Designing a minibinder against a Propionibacteriaceae acyl carrier protein

Target sequence: MTAKANTHRRKETTMTQAEFNQFIESTCSATIVDPDRPLVDQGIDSLGMLTLMVAIEDSLGIELDPESLADGRGSTPSGLLSLVEQPKATV

Starting binder, 65 residues: SIPEKALAEILKFLEKAGLRYEDVRSKVEQAVEIIANAARKQPPGEIDEYIRRRAQIFVYFLAQQ

The two are predicted to dock like this:
Amino acid sequence: MTAKANTHRRKETTMTQAEFNQFIESTCSATIVDPDRPLVDQGIDSLGMLTLMVAIEDSLGIELDPESLADGRGSTPSGLLSLVEQPKATV
Amino acid sequence: SIPEKALAEILKFLEKAGLRYEDVRSKVEQAVEIIANAARKQPPGEIDEYIRRRAQIFVYFLAQQ
């Protein structure tokens, strides 16, 4: 995940929500119905989340801190994508 | 060994979360395998921190169930 790039061409440096949902589905053998619903409500348990976190780092080169996940953003596909796009929040 | 380190870290975070190993043993054993396999791929100087991060994340989500 690179630092912020040109904002009007986000697809050049970041994944779309649809692409990220498909990544989750293939990784966890799950179906994402609503990117704003918790992953656990869409069939992904703690083992699935662990598998997903491993896959994110391996495939995308993004390190996600446990502290970044603790504010609730790591619980939904949309929140997790936002963390992937900004893996180190300084604020 | 790496599996032993993964188990040790998970047990540490279970205790902090107030979870009993007996209640989640099967999931913990599976998580140890996942973490150990992934940690073996990491640079040697990063293995211990990788294990800690993955154990912490696993227990965090386990506690939400």
């Amino acid at each position: 995940m690179t630092a912020k790039a040109n904002t009007h061409r986000r697809k050049e440096t970041t994944m779309t929500q649809a692409e990220f949902n498909q990544f989750i589905e293939s990784t966890c053998s799950a179906t994402i119905v609503d990117p704003d619903r918790p992953l656990v409500d869409q069939g992904i348990d703690s083992l699935g989340m662990l598998t997903l976190m491993v896959a994110i780092e391996d495939s995308l080169g993004i390190e996600l801190d446990p502290e970044s996940l603790a504010d609730g953003r790591g619980s939904t596909p949309s929140g997790l994508l936002s963390l992937v796009e900004q893996p180190k929040a300084t604020v | 060994s790496i599996p032993e380190k993964a188990l040790a870290e998970i047990l540490k975070f279970l205790e902090k979360a107030g979870l009993r190993y007996e209640d989640v043993r099967s999931k913990v054993e599976q998580a140890v395998e996942i973490i150990a396999n992934a940690a073996r791929k990491q640079p040697p100087g990063e293995i211990d921190e990788y294990i800690r991060r993955r154990a912490q994340i696993f227990v965090y989500f386990l506690a939400q169930q």

The site on this acyl carrier protein is mostly helical. Target Asp45 and Ser46 lie beside a nonpolar stretch of Leu47, Met49, Leu50, Met53 and Val54, followed by the acidic Glu57 and Glu63, then Pro66, Leu69 and Ala70. The binder meets it with helices 2 and 3 and its final residue. All structures and binding effects here are computed estimates that only experiments could confirm. Each variant edits the reference, the best binder so far.

1. What does p.Leu62Phe do in helix 3? Prediction: The variant scores below the reference. Both side chains rest against target Ser46. The ring finds no additional partner, so its extra bulk may be awkward beside this small polar residue.

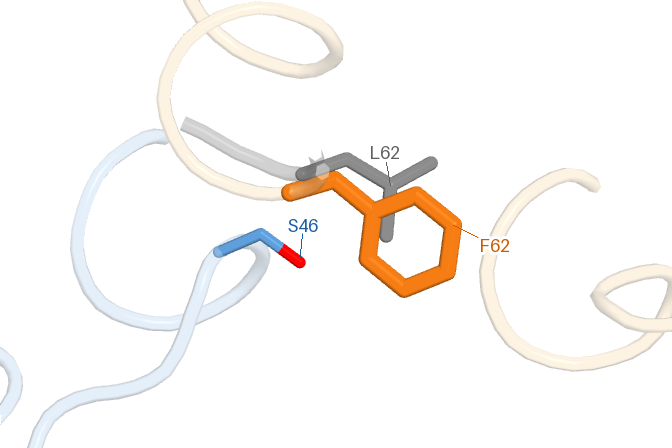
The p.Leu62Phe edit near target Ser46, with the old side chain gray, the new one orange and target residues blue. Throughout, dashed lines are the polar contacts of just the one model drawn; the text goes by what most predictions agree on, which may be fewer bonds.

2. How does p.Phe58Glu/p.Leu62Met fare in helix 3? Prediction: The modelled interface deteriorates sharply. Binder Phe58 covers target Ser46, Leu47 and Leu50; glutamate hydrogen-bonds to Ser46 but loses Leu47. Binder Met62 only grazes Ser46, and the salt bridge from binder Lys27 to target Asp45 disappears. A charge beside the leucines is plausibly costly, though the edits are not separated.

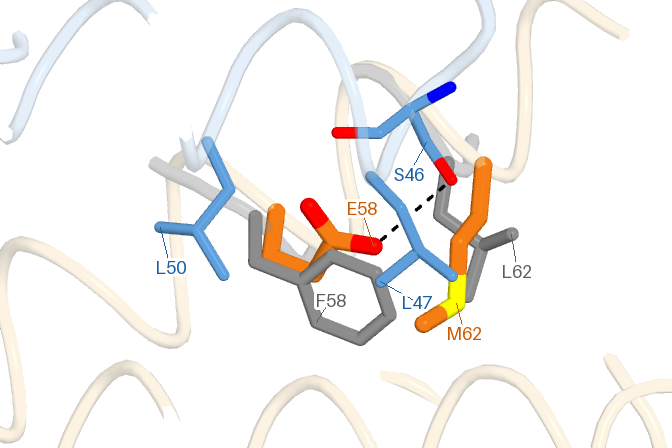
The p.Phe58Glu/p.Leu62Met edits with target Ser46, Leu47 and Leu50.

3. What follows from p.Phe61Ile/p.Leu62Ser, also in helix 3? Prediction: Predicted affinity falls. Isoleucine keeps phenylalanine's contacts with target Ser46 and Met49, while serine replaces leucine's packing on Ser46 with a hydrogen bond. Both new side chains are smaller, and that bond may not repay the lost nonpolar surface.

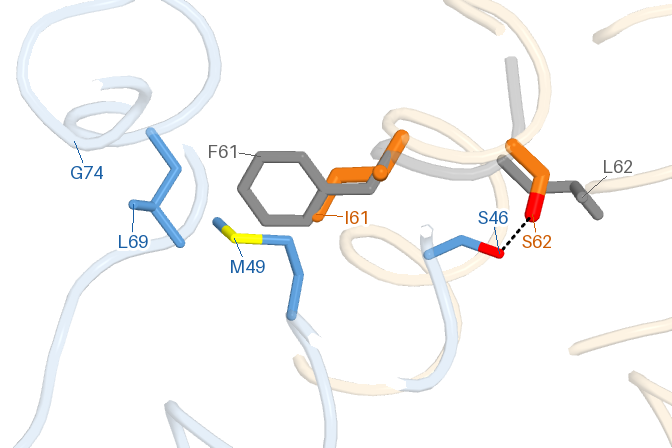
The p.Phe61Ile/p.Leu62Ser edits with target Ser46, Met49, Leu69 and Gly74.

4. What happens with p.Lys27Tyr in helix 2? Prediction: The modelled interaction gets stronger, and the variant becomes the reference. Tyrosine gives up lysine's salt bridge to target Asp45 and packs against both Asp45 and Leu47. Binder Gln65 gains a hydrogen bond to the target's Ser46 backbone, while binder Arg54 loses contact with target Met53. A broad ring may serve this spot better than a flexible charged chain.

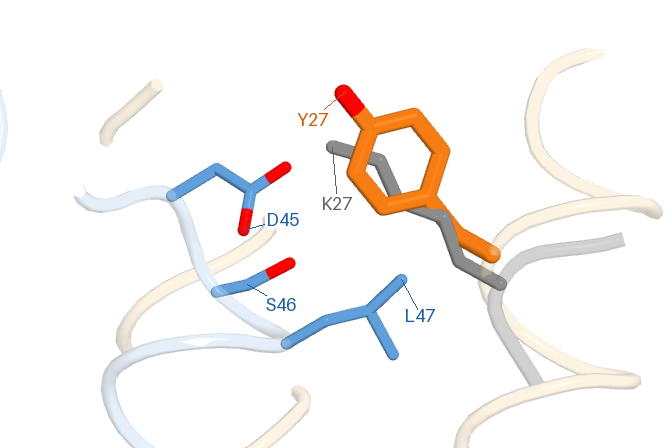
The p.Lys27Tyr edit with target Asp45, Ser46 and Leu47.

5. How does the binder respond to p.Phe61Lys/p.Gln65Arg, in helix 3 and the tail? Prediction: The calculation strongly disfavors the pair. Lysine at 61 keeps target Ser46 but loses Met49. Arginine at 65 finds no stable partner, forfeiting glutamine's hydrogen bonds to Ser46, and binder Tyr27 leaves target Asp45. Lost packing and lost bonds could both contribute.

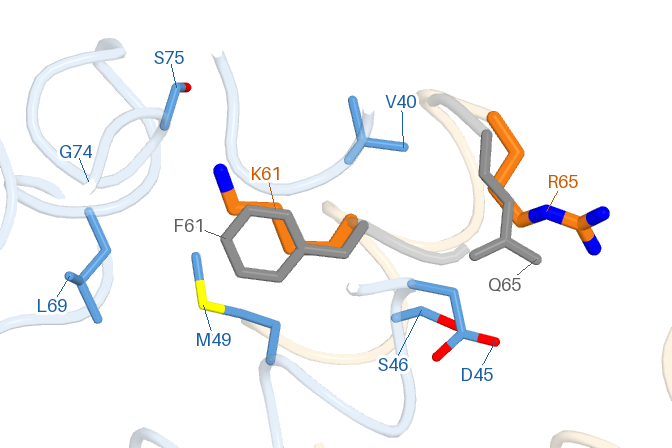
The p.Phe61Lys/p.Gln65Arg edits with target residues including Asp45, Ser46 and Met49.

6. What is the effect of p.Phe58Ile/p.Leu62Glu? Prediction: The variant scores far below the reference. Of phenylalanine's three target partners, isoleucine retains only Leu50. Binder Glu62 hydrogen-bonds to target Ser46, but binder Gln65 loses its bond to that residue's backbone, and binder Tyr27 shifts from Asp45 to Ser46. The new polar contacts apparently cannot offset these losses.

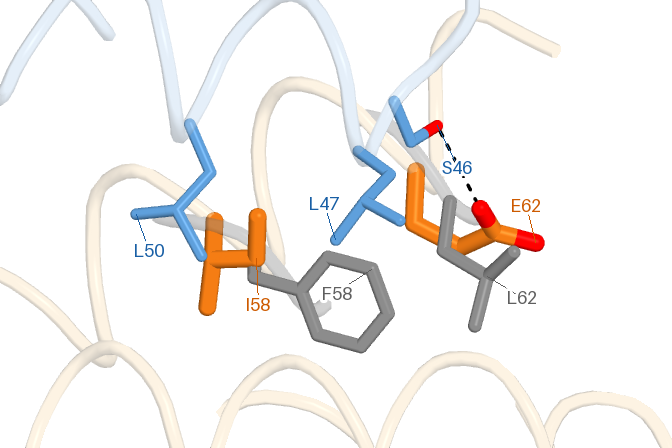
The p.Phe58Ile/p.Leu62Glu edits with target Ser46, Leu47 and Leu50.

7. Where does p.Phe58Leu/p.Gln65Phe lead? Prediction: Predicted affinity falls steeply. Leucine at 58 reaches target Ser46 but neither Leu47 nor Leu50. Phenylalanine at 65 lies against target Val40, Asp45 and Ser46, yet its ring cannot replace glutamine's hydrogen bonds. Either loss could be responsible.

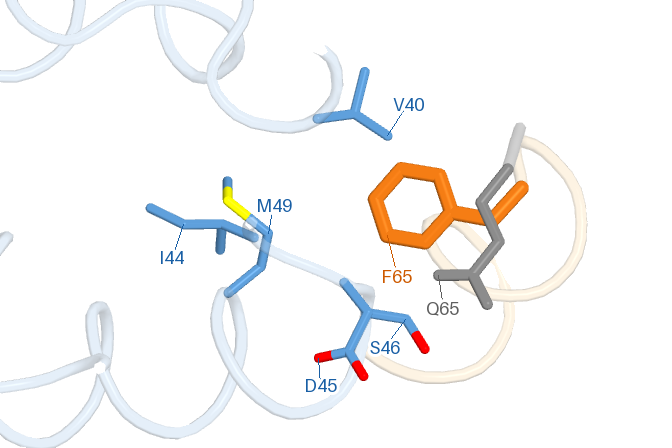
The p.Gln65Phe edit with target Val40, Ile44, Asp45, Ser46 and Met49.

8. What about p.Ile34Ser/p.Ile57Arg, in helices 2 and 3? Prediction: The pair is heavily disfavored by the calculation. In the reference, binder Ile34 sits on target Leu50, and binder Ile57 on Pro66 and Leu69. The variant cannot be placed on the target reliably, so its contacts are unknown. Making two greasy contact residues polar plausibly undermines the fit.

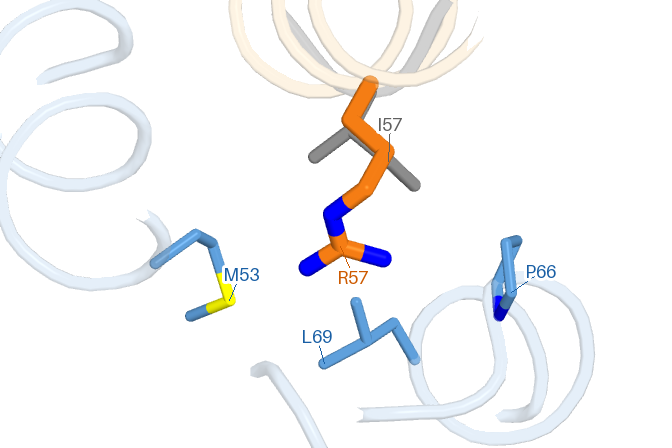
The p.Ile57Arg edit, laid onto the earlier design's pose, with target Met53, Pro66 and Leu69.

9. Does p.Tyr60Ile in helix 3 make a difference? Prediction: The variant scores about level with the reference and is not retained. Tyrosine packs on target Ala70 and hydrogen-bonds to its backbone. Isoleucine loses the bond but touches both Ala70 and Pro66, which may be an even exchange.

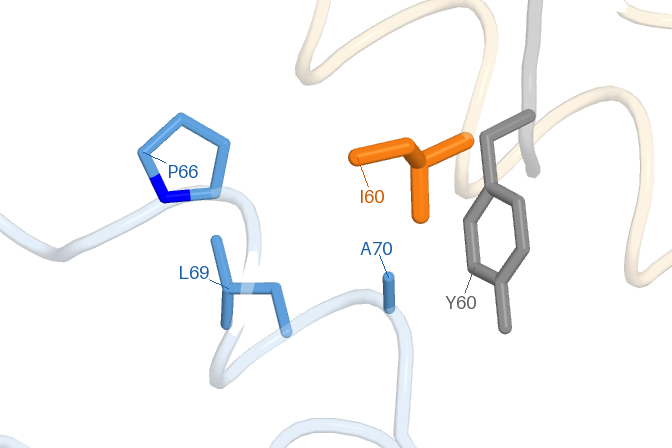
The p.Tyr60Ile edit with target Pro66, Leu69 and Ala70.

10. How does p.Gln30Met/p.Leu62Met, across both helices, compare? Prediction: The modelled interaction gets weaker. The methionines keep the same target partners, Leu47 for binder position 30 and Ser46 for 62, and binder Tyr27 even gains a hydrogen bond to target Asp45. These contacts do not explain the decline.

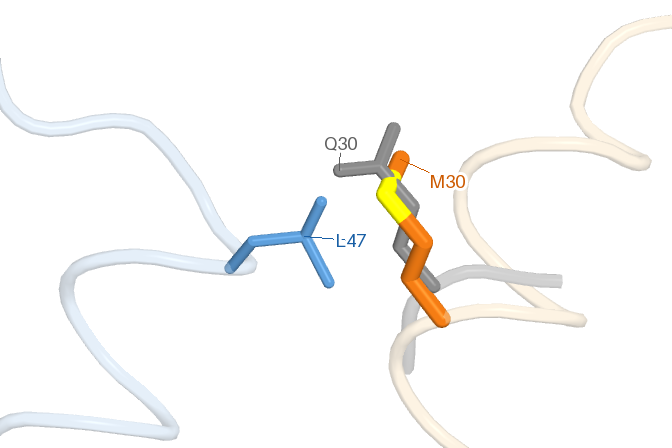
The p.Gln30Met edit with target Leu47.

11. What comes of p.Lys41Val/p.Arg54Glu, in helices 2 and 3? Prediction: The modelled interface improves, and both edits enter the reference. Binder Lys41 only brushes target Asp58, and valine has no lasting contact. Binder Arg54 packs on target Leu50 and forms a salt bridge with Glu57; glutamate loses both and puts like charges close together. Meanwhile, binder Ile57 gains target Met53. That packing might help, but the contacts largely leave the gain unexplained, and neither edit can be credited alone.

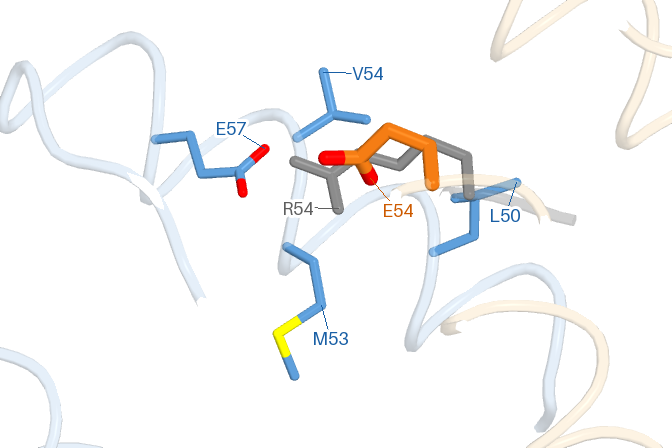
The p.Arg54Glu edit with target Leu50, Met53, Val54 and Glu57.

12. How is p.Ile34Trp/p.Arg53Glu, again spanning both helices, judged? Prediction: It scores far below the reference. The bulky tryptophan contacts target Thr51 and Val54 instead of Leu50. Binder Arg53 packs on target Glu63 and Pro66 and forms a salt bridge with Glu63, whereas glutamate merely skims Pro66. Both the charge reversal and the altered packing are plausible causes.

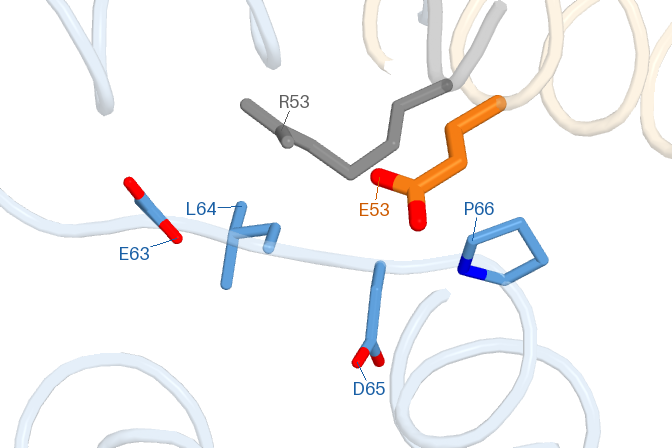
The p.Arg53Glu edit with target Glu63, Leu64, Asp65 and Pro66.

13. What does p.Tyr27Lys do in the current reference? Prediction: Predicted affinity falls. Lysine restores the salt bridge to target Asp45 and still touches Leu47, while binder Gln65 gains contact with Asp45. Together with variant 4, this isolates a preference for tyrosine in two backgrounds, probably reflecting the ring's packing.

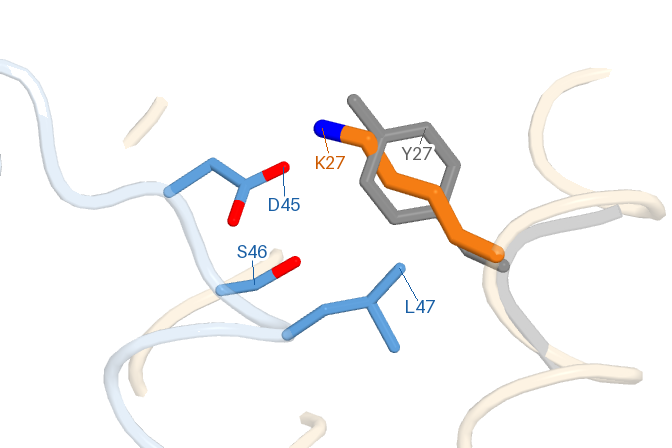
The p.Tyr27Lys edit with target Asp45, Ser46 and Leu47.

14. What results from p.Gln30Val/p.Phe58Tyr? Prediction: The modelled interface is essentially unchanged in quality, and the reference stays. Valine, like glutamine, touches target Leu47. Tyrosine preserves the ring's contacts with target Ser46, Leu47 and Leu50 and adds a hydrogen bond to Ser46. Keeping an aromatic ring at 58 may be why this pair is tolerated.

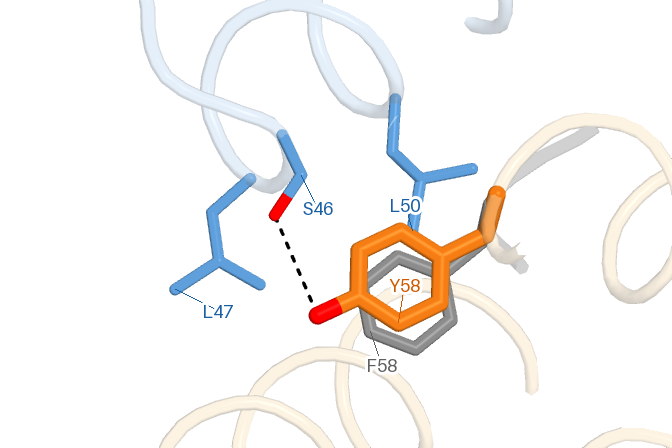
The p.Phe58Tyr edit with target Ser46, Leu47 and Leu50.

15. What happens with p.Tyr27Lys/p.Gln56Arg? Prediction: The modelled interaction gets much weaker. Binder Lys27 and Gln65 behave as in variant 13, and arginine at 56 in helix 3 keeps glutamine's contact with target Pro66. The drop exceeds that from lysine alone, suggesting an added cost of arginine that its contacts do not reveal.

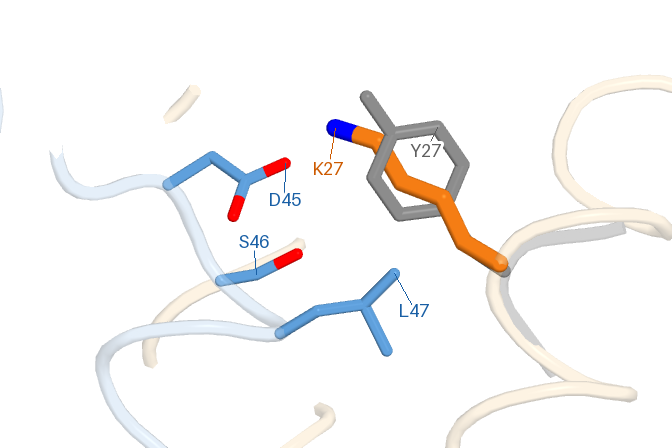
The p.Tyr27Lys edit with target Asp45, Ser46 and Leu47.

16. How does p.Ile57Val/p.Phe58Met fare? Prediction: The modelled interface deteriorates markedly. Valine still meets target Met53, Pro66 and Leu69, and methionine still meets Ser46, Leu47 and Leu50. Binder Tyr60 gains target Leu69, while binder Ala38 loses target Val54. A shorter branch and a flexible chain may fill the same spaces less snugly.

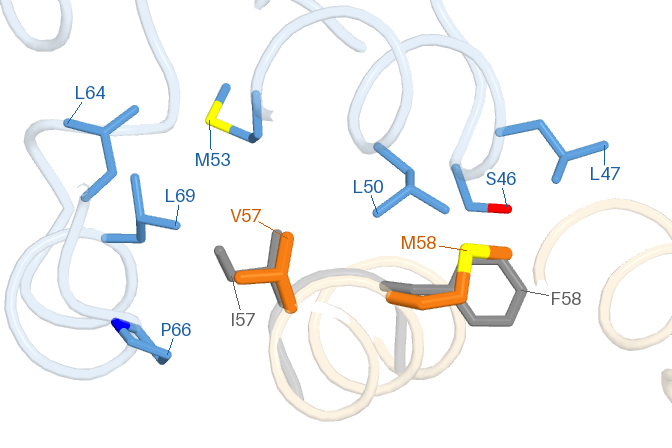
The p.Ile57Val/p.Phe58Met edits with target residues including Leu47, Leu50, Met53, Pro66 and Leu69.

17. What does p.Arg53Tyr bring to helix 3? Prediction: Predicted affinity falls sharply. Tyrosine packs on target Glu57, Glu63 and Pro66 and hydrogen-bonds to Glu57 and the Leu64 backbone. However, the salt bridge to Glu63 is gone, and binder Ile57 loses Pro66. This acidic corner seems to reward a positive charge at 53 more than extra neutral contacts.

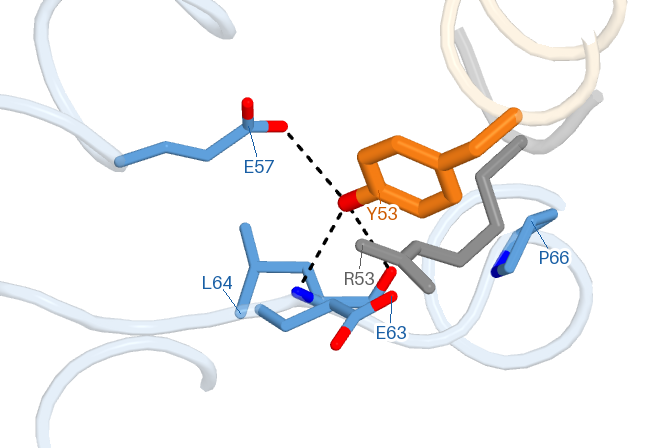
The p.Arg53Tyr edit with target Glu57, Glu63, Leu64 and Pro66.

18. What is the outcome of p.Phe61Arg? Prediction: It is strongly disfavored by the calculation. Arginine keeps target Ser46 and Met49, loses Met53, and hydrogen-bonds to Ser75 and the Gly74 backbone. Binder Tyr60 bonds to the target's Ala70 backbone, while binder Glu46 comes near the like-charged target Glu63. Exchanging a ring for a charge beside the methionines probably costs more than the new bonds return.

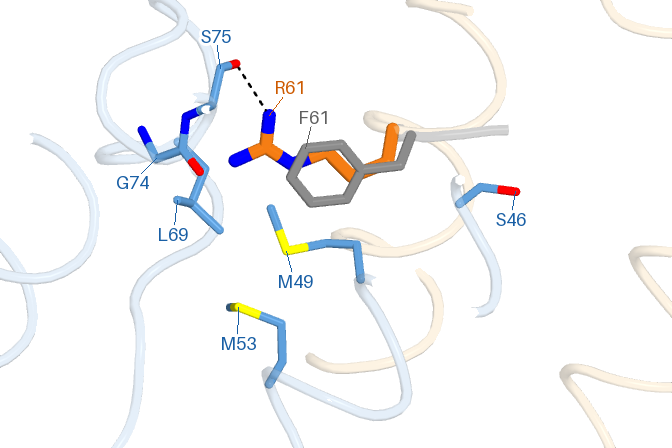
The p.Phe61Arg edit with target Ser46, Met49, Met53, Leu69, Gly74 and Ser75.

19. Does p.Arg20Lys, in a binder loop, matter? Prediction: The calculation shows no clear preference, so the reference stands. Neither side chain makes lasting contact with the target, and the positive charge is conserved.

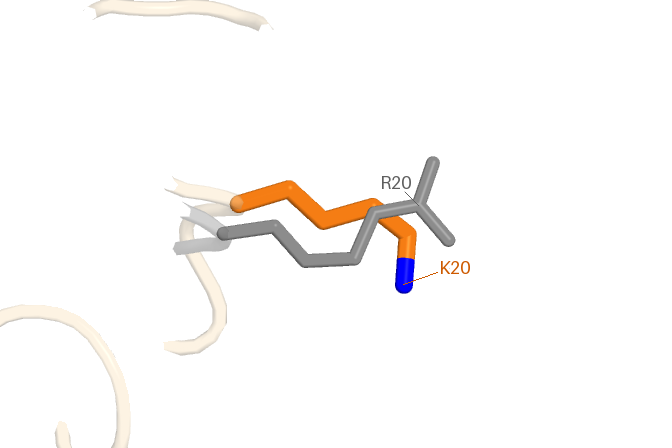
The p.Arg20Lys edit, with no target residue close enough to be drawn.

The overall best is variant 11, carrying p.Lys27Tyr/p.Lys41Val/p.Arg54Glu. It scores far above the starting binder, and its interface is predicted with confidence.

Final binder: SIPEKALAEILKFLEKAGLRYEDVRSYVEQAVEIIANAARVQPPGEIDEYIRREAQIFVYFLAQQ

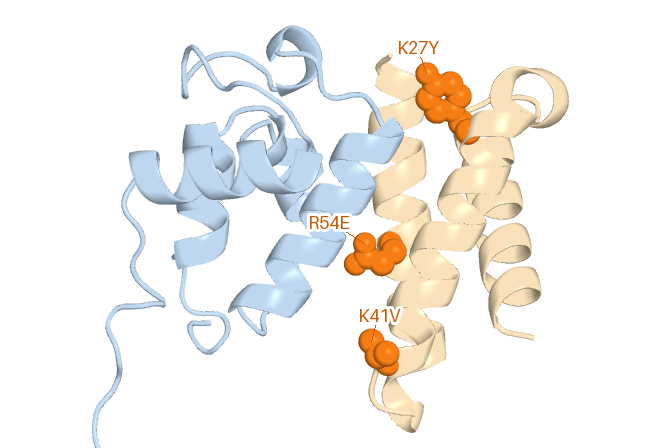
The final complex, with the target pale blue, the binder pale orange and side chains that differ from the start as orange spheres.

Against this target, the predictions favor a nonpolar core on the binder: an aromatic ring at 58 over target Ser46, Leu47 and Leu50, Phe61 against the target's methionines, Ile34 and Ile35 on target Leu50, and Ile57 on target Met53, Pro66 and Leu69. The evidence for 34, 57 and 58 comes from paired edits, and 35 is untested. Around this core they favor binder Tyr27 on target Asp45 and Leu47, Arg53 paired with target Glu63, and Leu62 beside target Ser46. Binder Gln65, which hydrogen-bonds to that serine, also looks worth keeping. Val41 and Glu54 are supported only as a pair, while position 60 accepts isoleucine and loop position 20 accepts lysine.

The predictions argue against charged or smaller side chains in the core, phenylalanine at 62, loss of the positive charge at 53 and probably arginine at 56. In these models, extra hydrogen bonds do not rescue variants that give up core packing.